Researcher: The target is YuxK, a predicted DCC-family thiol-disulfide oxidoreductase from Marinilabiliaceae.

Target sequence: MKQYKVFFDGYCVLCTRFANILLKRIGASVDLIPMQSSRGKYDLEELGVMSDPDEIILVNDNEVYRGAKAVLFLMKEAGGFWKMGAGLIQLLPGWIINRGYRVVARNRYGWFGKRDTCYIPL

Starting minibinder: HMGLKKIIINLKKIIKNIIEGDKYMEKADKIFDERNKAYYDYEETGDYEKYYKARQKELKEGFSYIDKFADKMDNVEGYIMKIKAIIAAQ

This is the structural model for those sequences.
């Protein structure tokens, strides 16, 4: 039933806003798990995947996508405006996409804010 | 000349809709944050009624604001498509 596991920074306002958009757009297909939650820590350990709050992690069957690749995949799954945005971004060279992702990730708390407690999407 | 003026008009509409969308996202986010805090308060104290009320507000009002945000983003997509058409007509 749930096709994707998405691990994200539960303290990041930007990341949790993205999570709620995904819940609305593809909620039946996506399991949204904060990395800092007990479940997030357990699932990542069981998968042998190192967590990094700066990087969204998407697990789909045997595939692990991180960072910009994960975000672009999820935007395409969300459809509409998000799919168009992903398509436009993918016209850029990969190094530009990755640099942009790292700049946003490095500044996410300062630009968008940080939550006092780990956000659990429901 | 005329194509450029039309492109600028559509870009201004894109910016307006992004700004309006952000306002709805901020409203949704306040409700989501209240529900999240109520969740932890329930786990700590057993106060189910406060959590239940916050959860209902999230489902009814919070996600309604997400729908309004989505409407503004649909408008943005539409204006981007108009710009594409103007460029293709040049």
């Amino acid at each position: 039933m749930k096709q994707y596991k998405v691990f994200f920074d539960g303290y990041c306002v930007l990341c949790t806003r993205f999570a709620n958009i995904l819940l609305k757009r593809i909620g039946a297909s996506v399991d949204l798990i904060p990395m800092q939650s007990s479940r997030g820590k357990y699932d990542l350990e069981e998968l042998g995947v190192m967590s990094d709050p700066d990087e969204i992690i998407l697990v789909n069957d045997n595939e692990v996508y991180r960072g910009a690749k994960a975000v672009l995949f999820l935007m395409k799954e969300a459809g509409g405006f998000w799919k168009m945005g992903a398509g436009l971004i993918q016209l850029l060279p990969g190094w530009i996409i990755n640099r942009g992702y790292r700049v946003v990730a490095r500044n996410r708390y300062g630009w968008f804010g940080k939550r006092d407690t780990c956000y659990i999407p429901l | 000349h005329m194509g450029l003026k039309k492109i600028i008009i559509n870009l201004k509409k894109i910016i307006k809709n992004i700004i309006e969308g952000d306002k709805y996202m901020e409203k949704a986010d306040k409700i989501f944050d209240e529900r999240n805090k109520a969740y932890y308060d329930y786990e700590e104290t057993g106060d189910y009624e406060k959590y239940y009320k916050a959860r209902q507000k999230e489902l009814k009002e919070g996600f309604s604001y997400i729908d309004k945000f989505a409407d503004k983003m649909d408008n943005v997509e539409g204006y981007i498509m108009k710009i594409k058409a103007i460029i293709a007509a040049q």

Modeller: Every structure and binding effect described here is computed, not measured.

Researcher: Consider R35L with E58Y in the binder. Does the pair raise, lower, or preserve binding?

Modeller: It lowers predicted binding sharply. Arg35, on the binder's first helix, hydrogen-bonds to the backbone of target Ile120 and rests against target Leu122. Leucine cannot make that bond and only grazes Leu122. On the second helix, Tyr58 reaches target Asn20 and Leu122, apparently without compensating. The starting design remains the baseline.

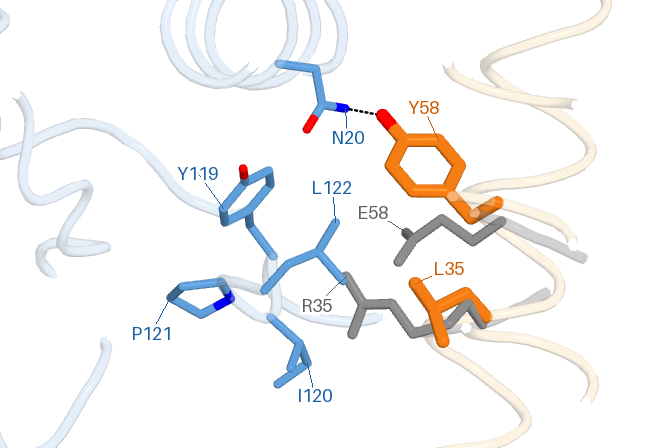
R35L and E58Y near target Asn20, Ile120 and Leu122, with old side chains gray, new ones orange and target residues blue. The close-ups each come from a single predicted structure, whose polar contacts are dashed; only those that persist from model to model count as bonds in the text.

Researcher: Assuming the Y39D variant were built, would it beat the baseline?

Modeller: Probably not; it is predicted to fall short. Binder Tyr39 brushes target Ile120, while aspartate makes no lasting contact. A short, charged side chain may be a poor neighbour for that hydrophobic residue.

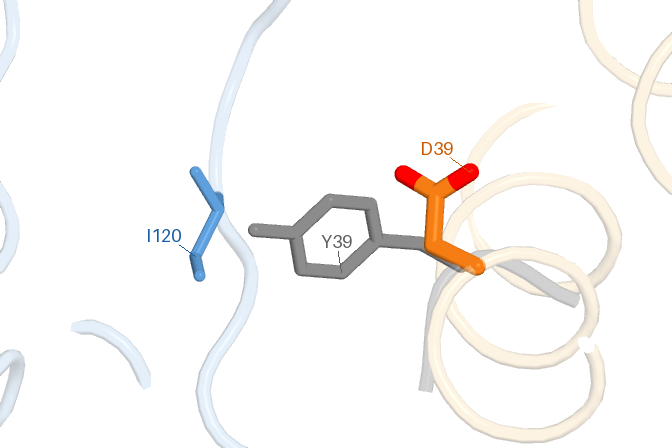
Y39D beside target Ile120.

Researcher: Would D29Y hurt the binder's grip?

Modeller: Yes, it is expected to weaken binding. Binder Asp29 forms salt bridges with target Arg17 and Arg115. Tyrosine lies against target Val13 and Arg17 and hydrogen-bonds to Arg115, but a neutral ring probably cannot replace the charge pairing.

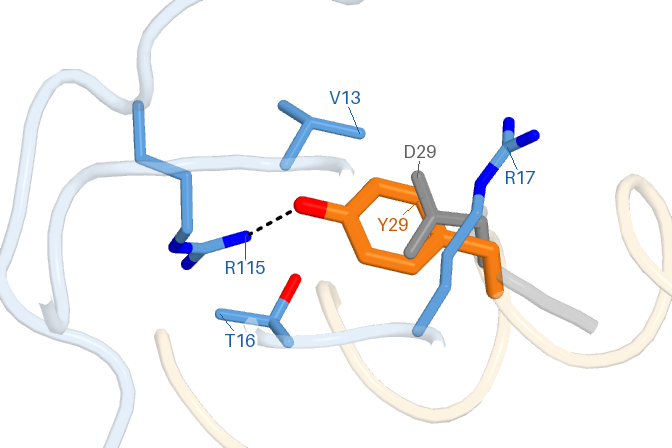
D29Y among target Val13, Arg17 and Arg115.

Researcher: Consider D22I, E26K and E77K together. Does binding rise, fall or hold?

Modeller: It holds in the prediction, so the baseline stays. Binder positions 22 and 26 have little contact with target Arg17 to lose. Lys77 meets target Gly80, Phe81 and Met84 just as glutamate does, suggesting that this contact depends more on the side chain's carbon stem than its charge.

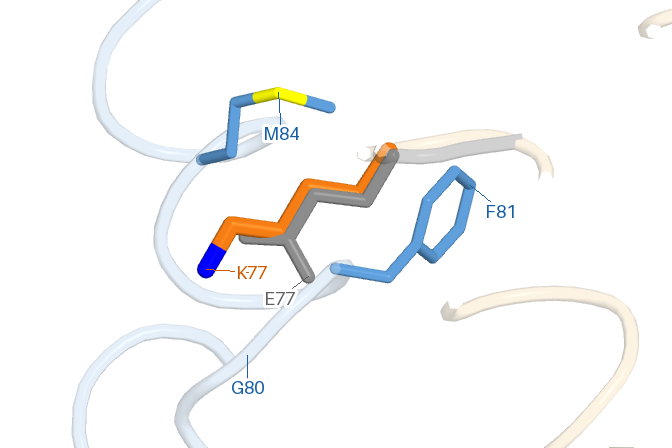
E77K beside target Gly80, Phe81 and Met84.

Researcher: If a variant with N36Q and F69P were built, would it outperform the baseline?

Modeller: Probably not; it is predicted to fall far short, with no reliable bound arrangement. In the baseline, binder Asn36 hydrogen-bonds to target Thr117 and the backbone of Cys118 and Ile120, while binder Phe69 sits against target Ile21 and Trp82. Glutamine may be too long for that network, and proline may disrupt the second helix. This step cannot separate the two.

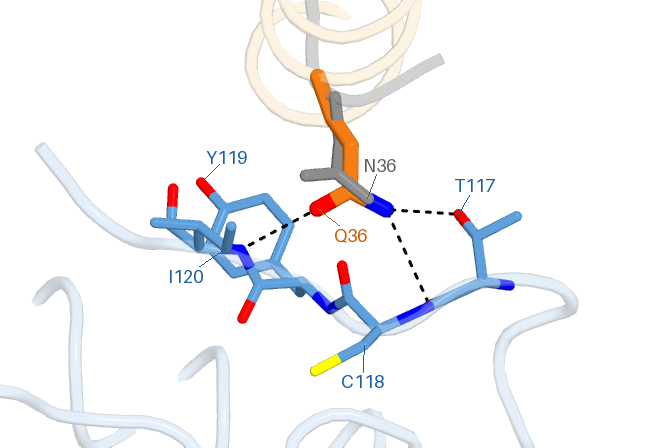
N36Q beside target Thr117, Cys118, Tyr119 and Ile120.

Researcher: Would D74E loosen the binder's hold?

Modeller: No, it improves predicted binding and joins the baseline. Neither residue at this second-helix position makes steady contact with the target. Binder Phe63 gains contact with target Lys24, but the contacts offer no direct explanation.

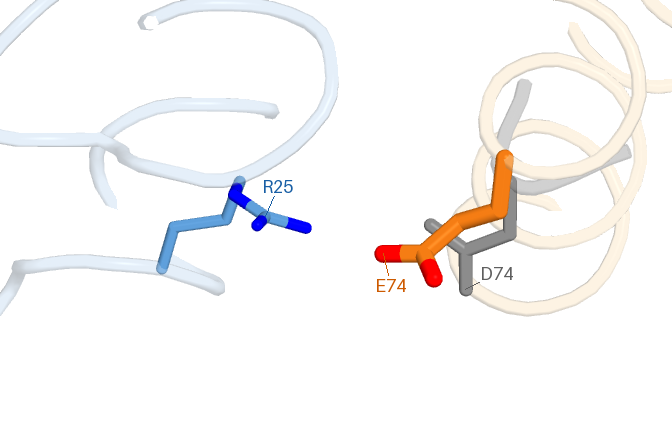
D74E with target Arg25.

Researcher: Take F32Q with R35N. Does that raise, lower, or preserve binding?

Modeller: It lowers predicted binding greatly, and the binder cannot be placed with confidence. The mutations remove the Phe32 ring, which lies against target Asn20 and Tyr119, and shorten Arg35, which in this baseline bonds to target Tyr119 and the Ile120 backbone. Either loss could be responsible.

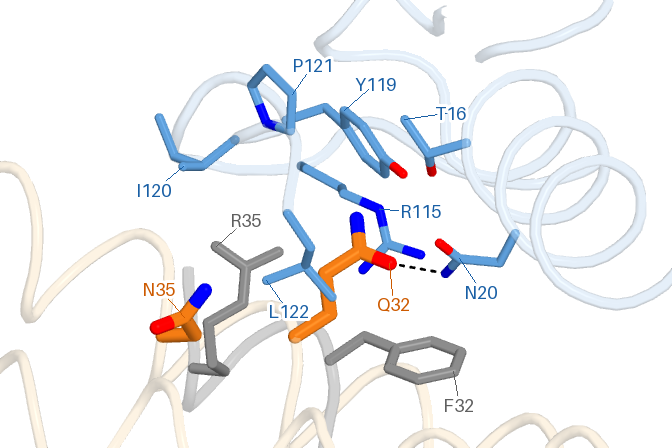
F32Q and R35N near target Asn20, Tyr119, Ile120 and Leu122.

Researcher: Would a variant built with R35L, R55N and I80L beat the baseline?

Modeller: Probably not; it is modelled as far worse, without a dependable complex. In the baseline, binder Arg35 and Arg55 both touch target Leu122, and binder Ile80 touches target Met84. Losing Arg35's hydrogen bonds is a plausible cause, though the other mutations may contribute.

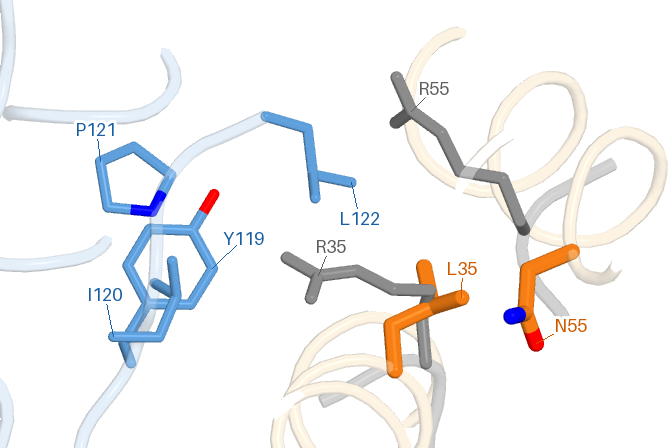
R35L and R55N near target Tyr119, Ile120, Pro121 and Leu122.

Researcher: Would N10L with A70E hurt the grip?

Modeller: No, the predicted grip improves, and both mutations are carried forward. Binder Ala70 scarcely reaches target Arg25, whereas glutamate lies along it and forms a salt bridge. Binder position 10 has no steady target contact either way. The new charge pair is the likelier explanation, but it is not tested alone.

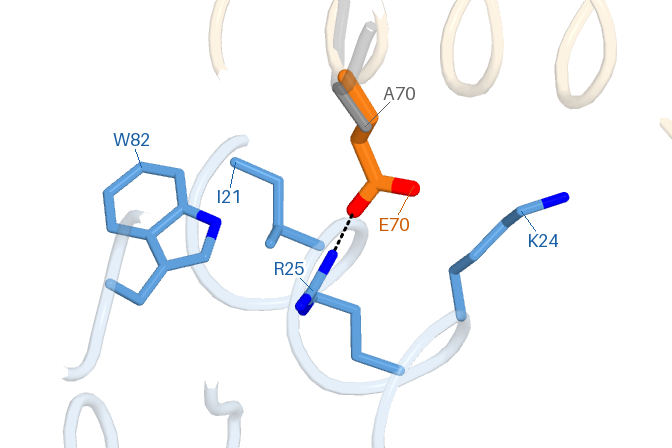
A70E among target Ile21, Lys24, Arg25 and Trp82.

Researcher: Consider R35H alone. Is binding raised, lowered, or preserved?

Modeller: Lowered, by the prediction. Histidine keeps contact with target Leu122 but loses the bond to the Ile120 backbone. Binder Glu58 and Leu59 also settle against Leu122, which suggests that more packing there does not replace arginine's long-reaching hydrogen bond.

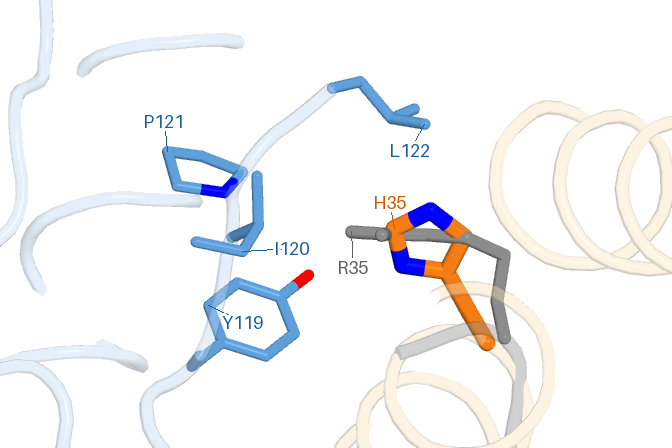
R35H beside target Tyr119, Ile120 and Leu122.

Researcher: Assuming M25Q, R55H and M73K were built in, would that beat the baseline?

Modeller: Probably not; predicted binding is far poorer, with no trustworthy placement. In the baseline, binder Met25 contacts target Arg17 and Ile21, binder Arg55 meets target Leu122, and binder Met73 meets target Phe81. More polar replacements for the methionines may spoil hydrophobic packing, but no single mutation can be blamed.

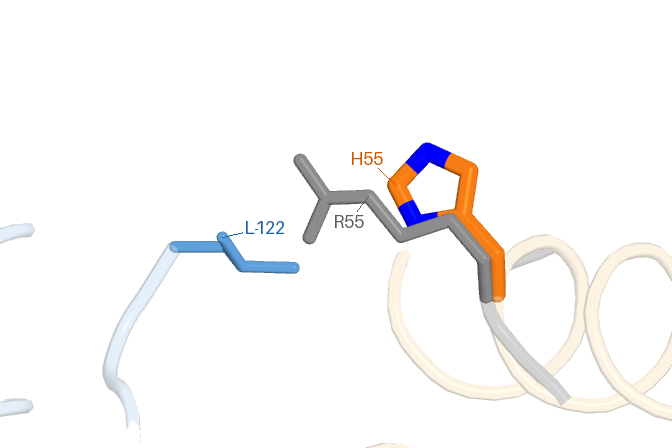
R55H near target Leu122, with the variant laid onto the earlier design's pose.

Researcher: Would D29E with Y51I weaken the hold?

Modeller: Yes, modelled binding is weaker. Binder Asp29 pairs with target Arg115 in this baseline, while the longer glutamate pairs with target Arg17 instead. Ile51 also gives up tyrosine's glancing contact with target Leu122. The charge is unchanged, so its placement may matter.

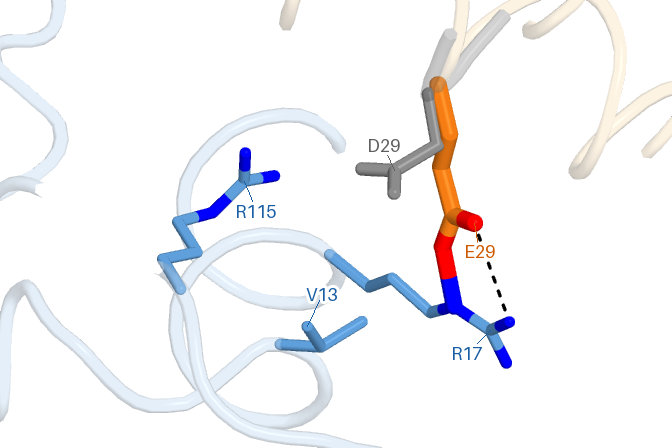
D29E among target Val13, Arg17 and Arg115.

Researcher: Consider M2I, R35N and E77F. Do they raise, lower, or preserve binding?

Modeller: They lower it in the prediction. Binder Asn35 loses the bond to target Ile120. Binder Phe77 reaches target Leu88 and still touches Met84, but gives up glutamate's packing and backbone bond with target Phe81. Binder position 2 stays off the interface. The lost hydrogen bonds plausibly outweigh the new packing.

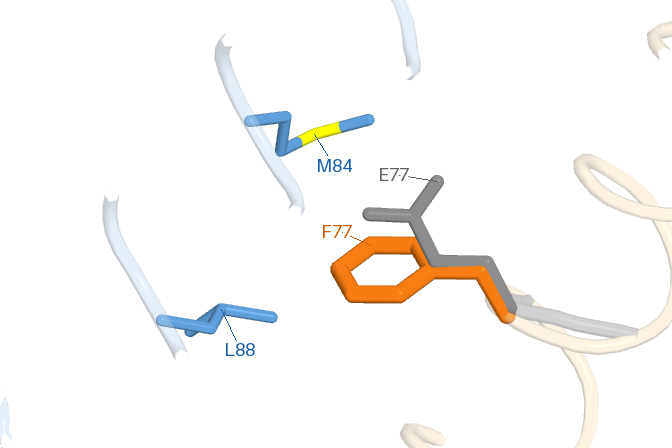
E77F near target Met84 and Leu88, with the old binder laid onto the new pose.

Researcher: If M25H, R55E and V76N were combined, would the variant beat the baseline?

Modeller: Most likely, yes; predicted binding improves, and this becomes the baseline. Each position keeps its partners: His25 on target Arg17 and Ile21, Glu55 on target Leu122, and Asn76 on target Phe81. Binder Glu58 and Leu59 gain contact with Leu122, and binder Phe63 with target Asn20, while binder Ile66 leaves target Lys24. The second helix may sit better, though no one mutation earns the credit.

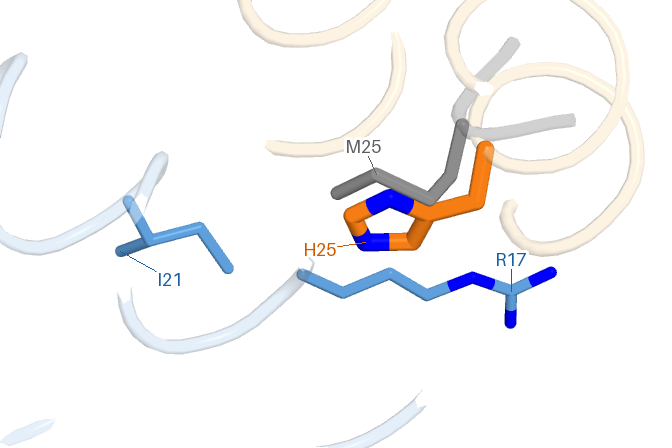
M25H beside target Arg17 and Ile21.

Researcher: Would N36E, E55S and E58A hurt the grip?

Modeller: Yes, they are expected to weaken it severely. Binder Glu36 keeps the bond to target Ile120 but loses those to Thr117 and Cys118. It pairs with target Arg115, possibly at the expense of binder Asp29, which loses that bridge. Ser55 no longer holds target Leu122, and both binder positions 35 and 58 lose their bonds to target Tyr119.

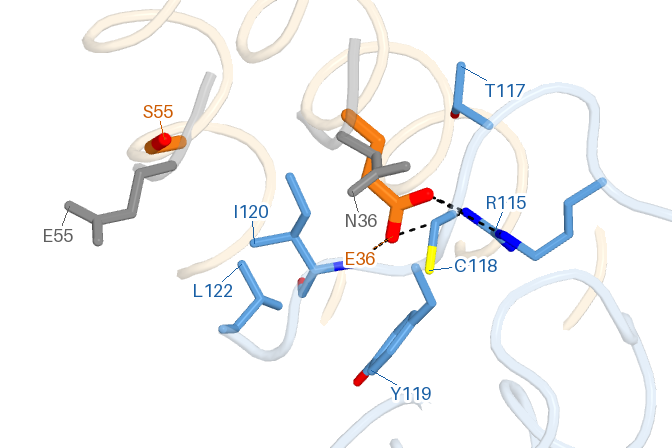
N36E and E55S near target Arg115, Thr117, Cys118, Tyr119, Ile120 and Leu122.

Researcher: Take F63I with E77I. Does binding rise, fall or hold?

Modeller: It falls steeply in the prediction. Binder Phe63 spans target Asn20 and Lys24, and isoleucine holds neither. Ile77 still touches target Phe81 but loses the backbone bond there and the contact with target Met84. Isoleucine probably lacks the reach at both positions.

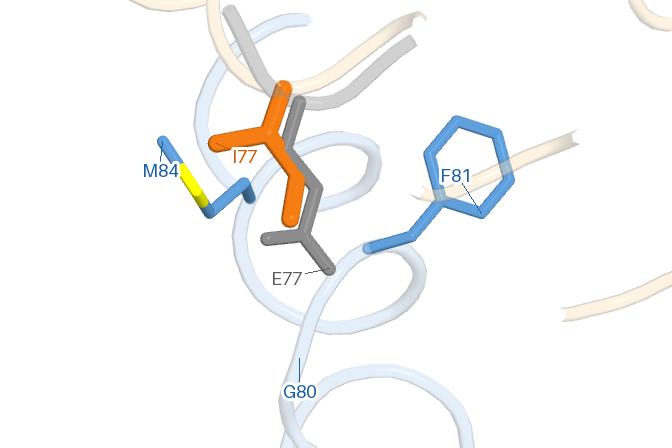
E77I beside target Gly80, Phe81 and Met84.

Researcher: Assuming a variant with D29L and F32Y were built, would it beat the baseline?

Modeller: Probably not; it is predicted to fall far short. Binder Leu29 touches target Arg17 but forfeits both salt bridges. Binder Tyr32 keeps the ring's contacts with target Asn20 and Tyr119, although binder Arg35 and Glu58 lose their bonds to Tyr119. The missing charge is a likely cause, as with D29Y, and the added hydroxyl may contribute.

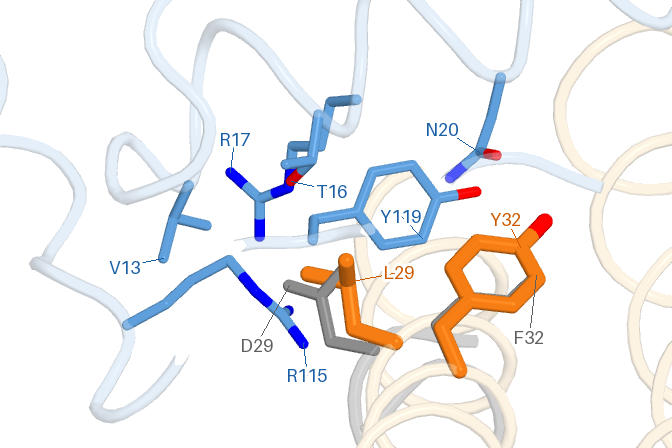
F32Y and D29L near target Arg17, Asn20, Arg115 and Tyr119.

Researcher: Which design comes out best overall?

Modeller: The one carrying N10L, M25H, R55E, A70E, D74E and V76N. It is predicted to bind far better than the start, with a confidently modelled interface.

Final sequence: HMGLKKIIILLKKIIKNIIEGDKYHEKADKIFDERNKAYYDYEETGDYEKYYKAEQKELKEGFSYIDKFEDKMENNEGYIMKIKAIIAAQ

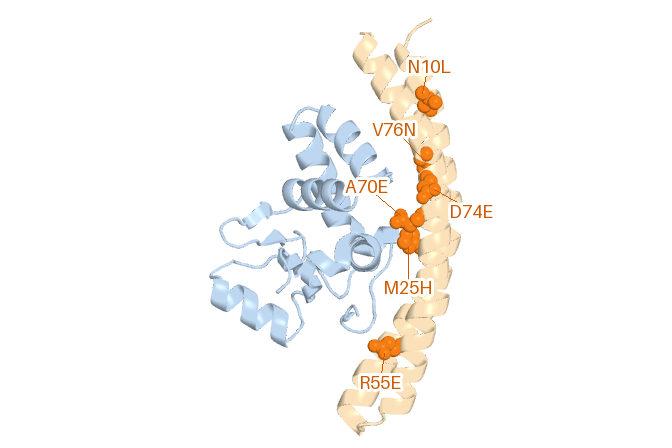
The whole final complex, with the target pale blue, the binder pale orange and side chains that differ from the start as orange spheres.

Researcher: What does this target want from a binder?

Modeller: On the binder's first helix, the predictions favor precisely placed polar groups: a short acid at 29 for target Arg17 and Arg115, and arginine at 35 and asparagine at 36 to hydrogen-bond with the target loop from Thr117 to Ile120. Binder Phe32, Tyr39 and Tyr40 lay aromatic rings against that loop.

On the second helix, they favor acids at 67 and 70 facing target Lys24 and Arg25, phenylalanine at 63 across target Asn20 and Lys24, and contact with target Leu122 from positions 55, 58 and 59. Binder Met73, Ile80 and a long, flexible side chain at 77 cover target Phe81 and Met84. These preferences are less certain, since they rest on combined mutations and modelled contacts.

The predictions argue against replacing binder Arg35, neutralizing or lengthening Asp29, lengthening Asn36, putting aspartate at 39, or placing proline within the second helix.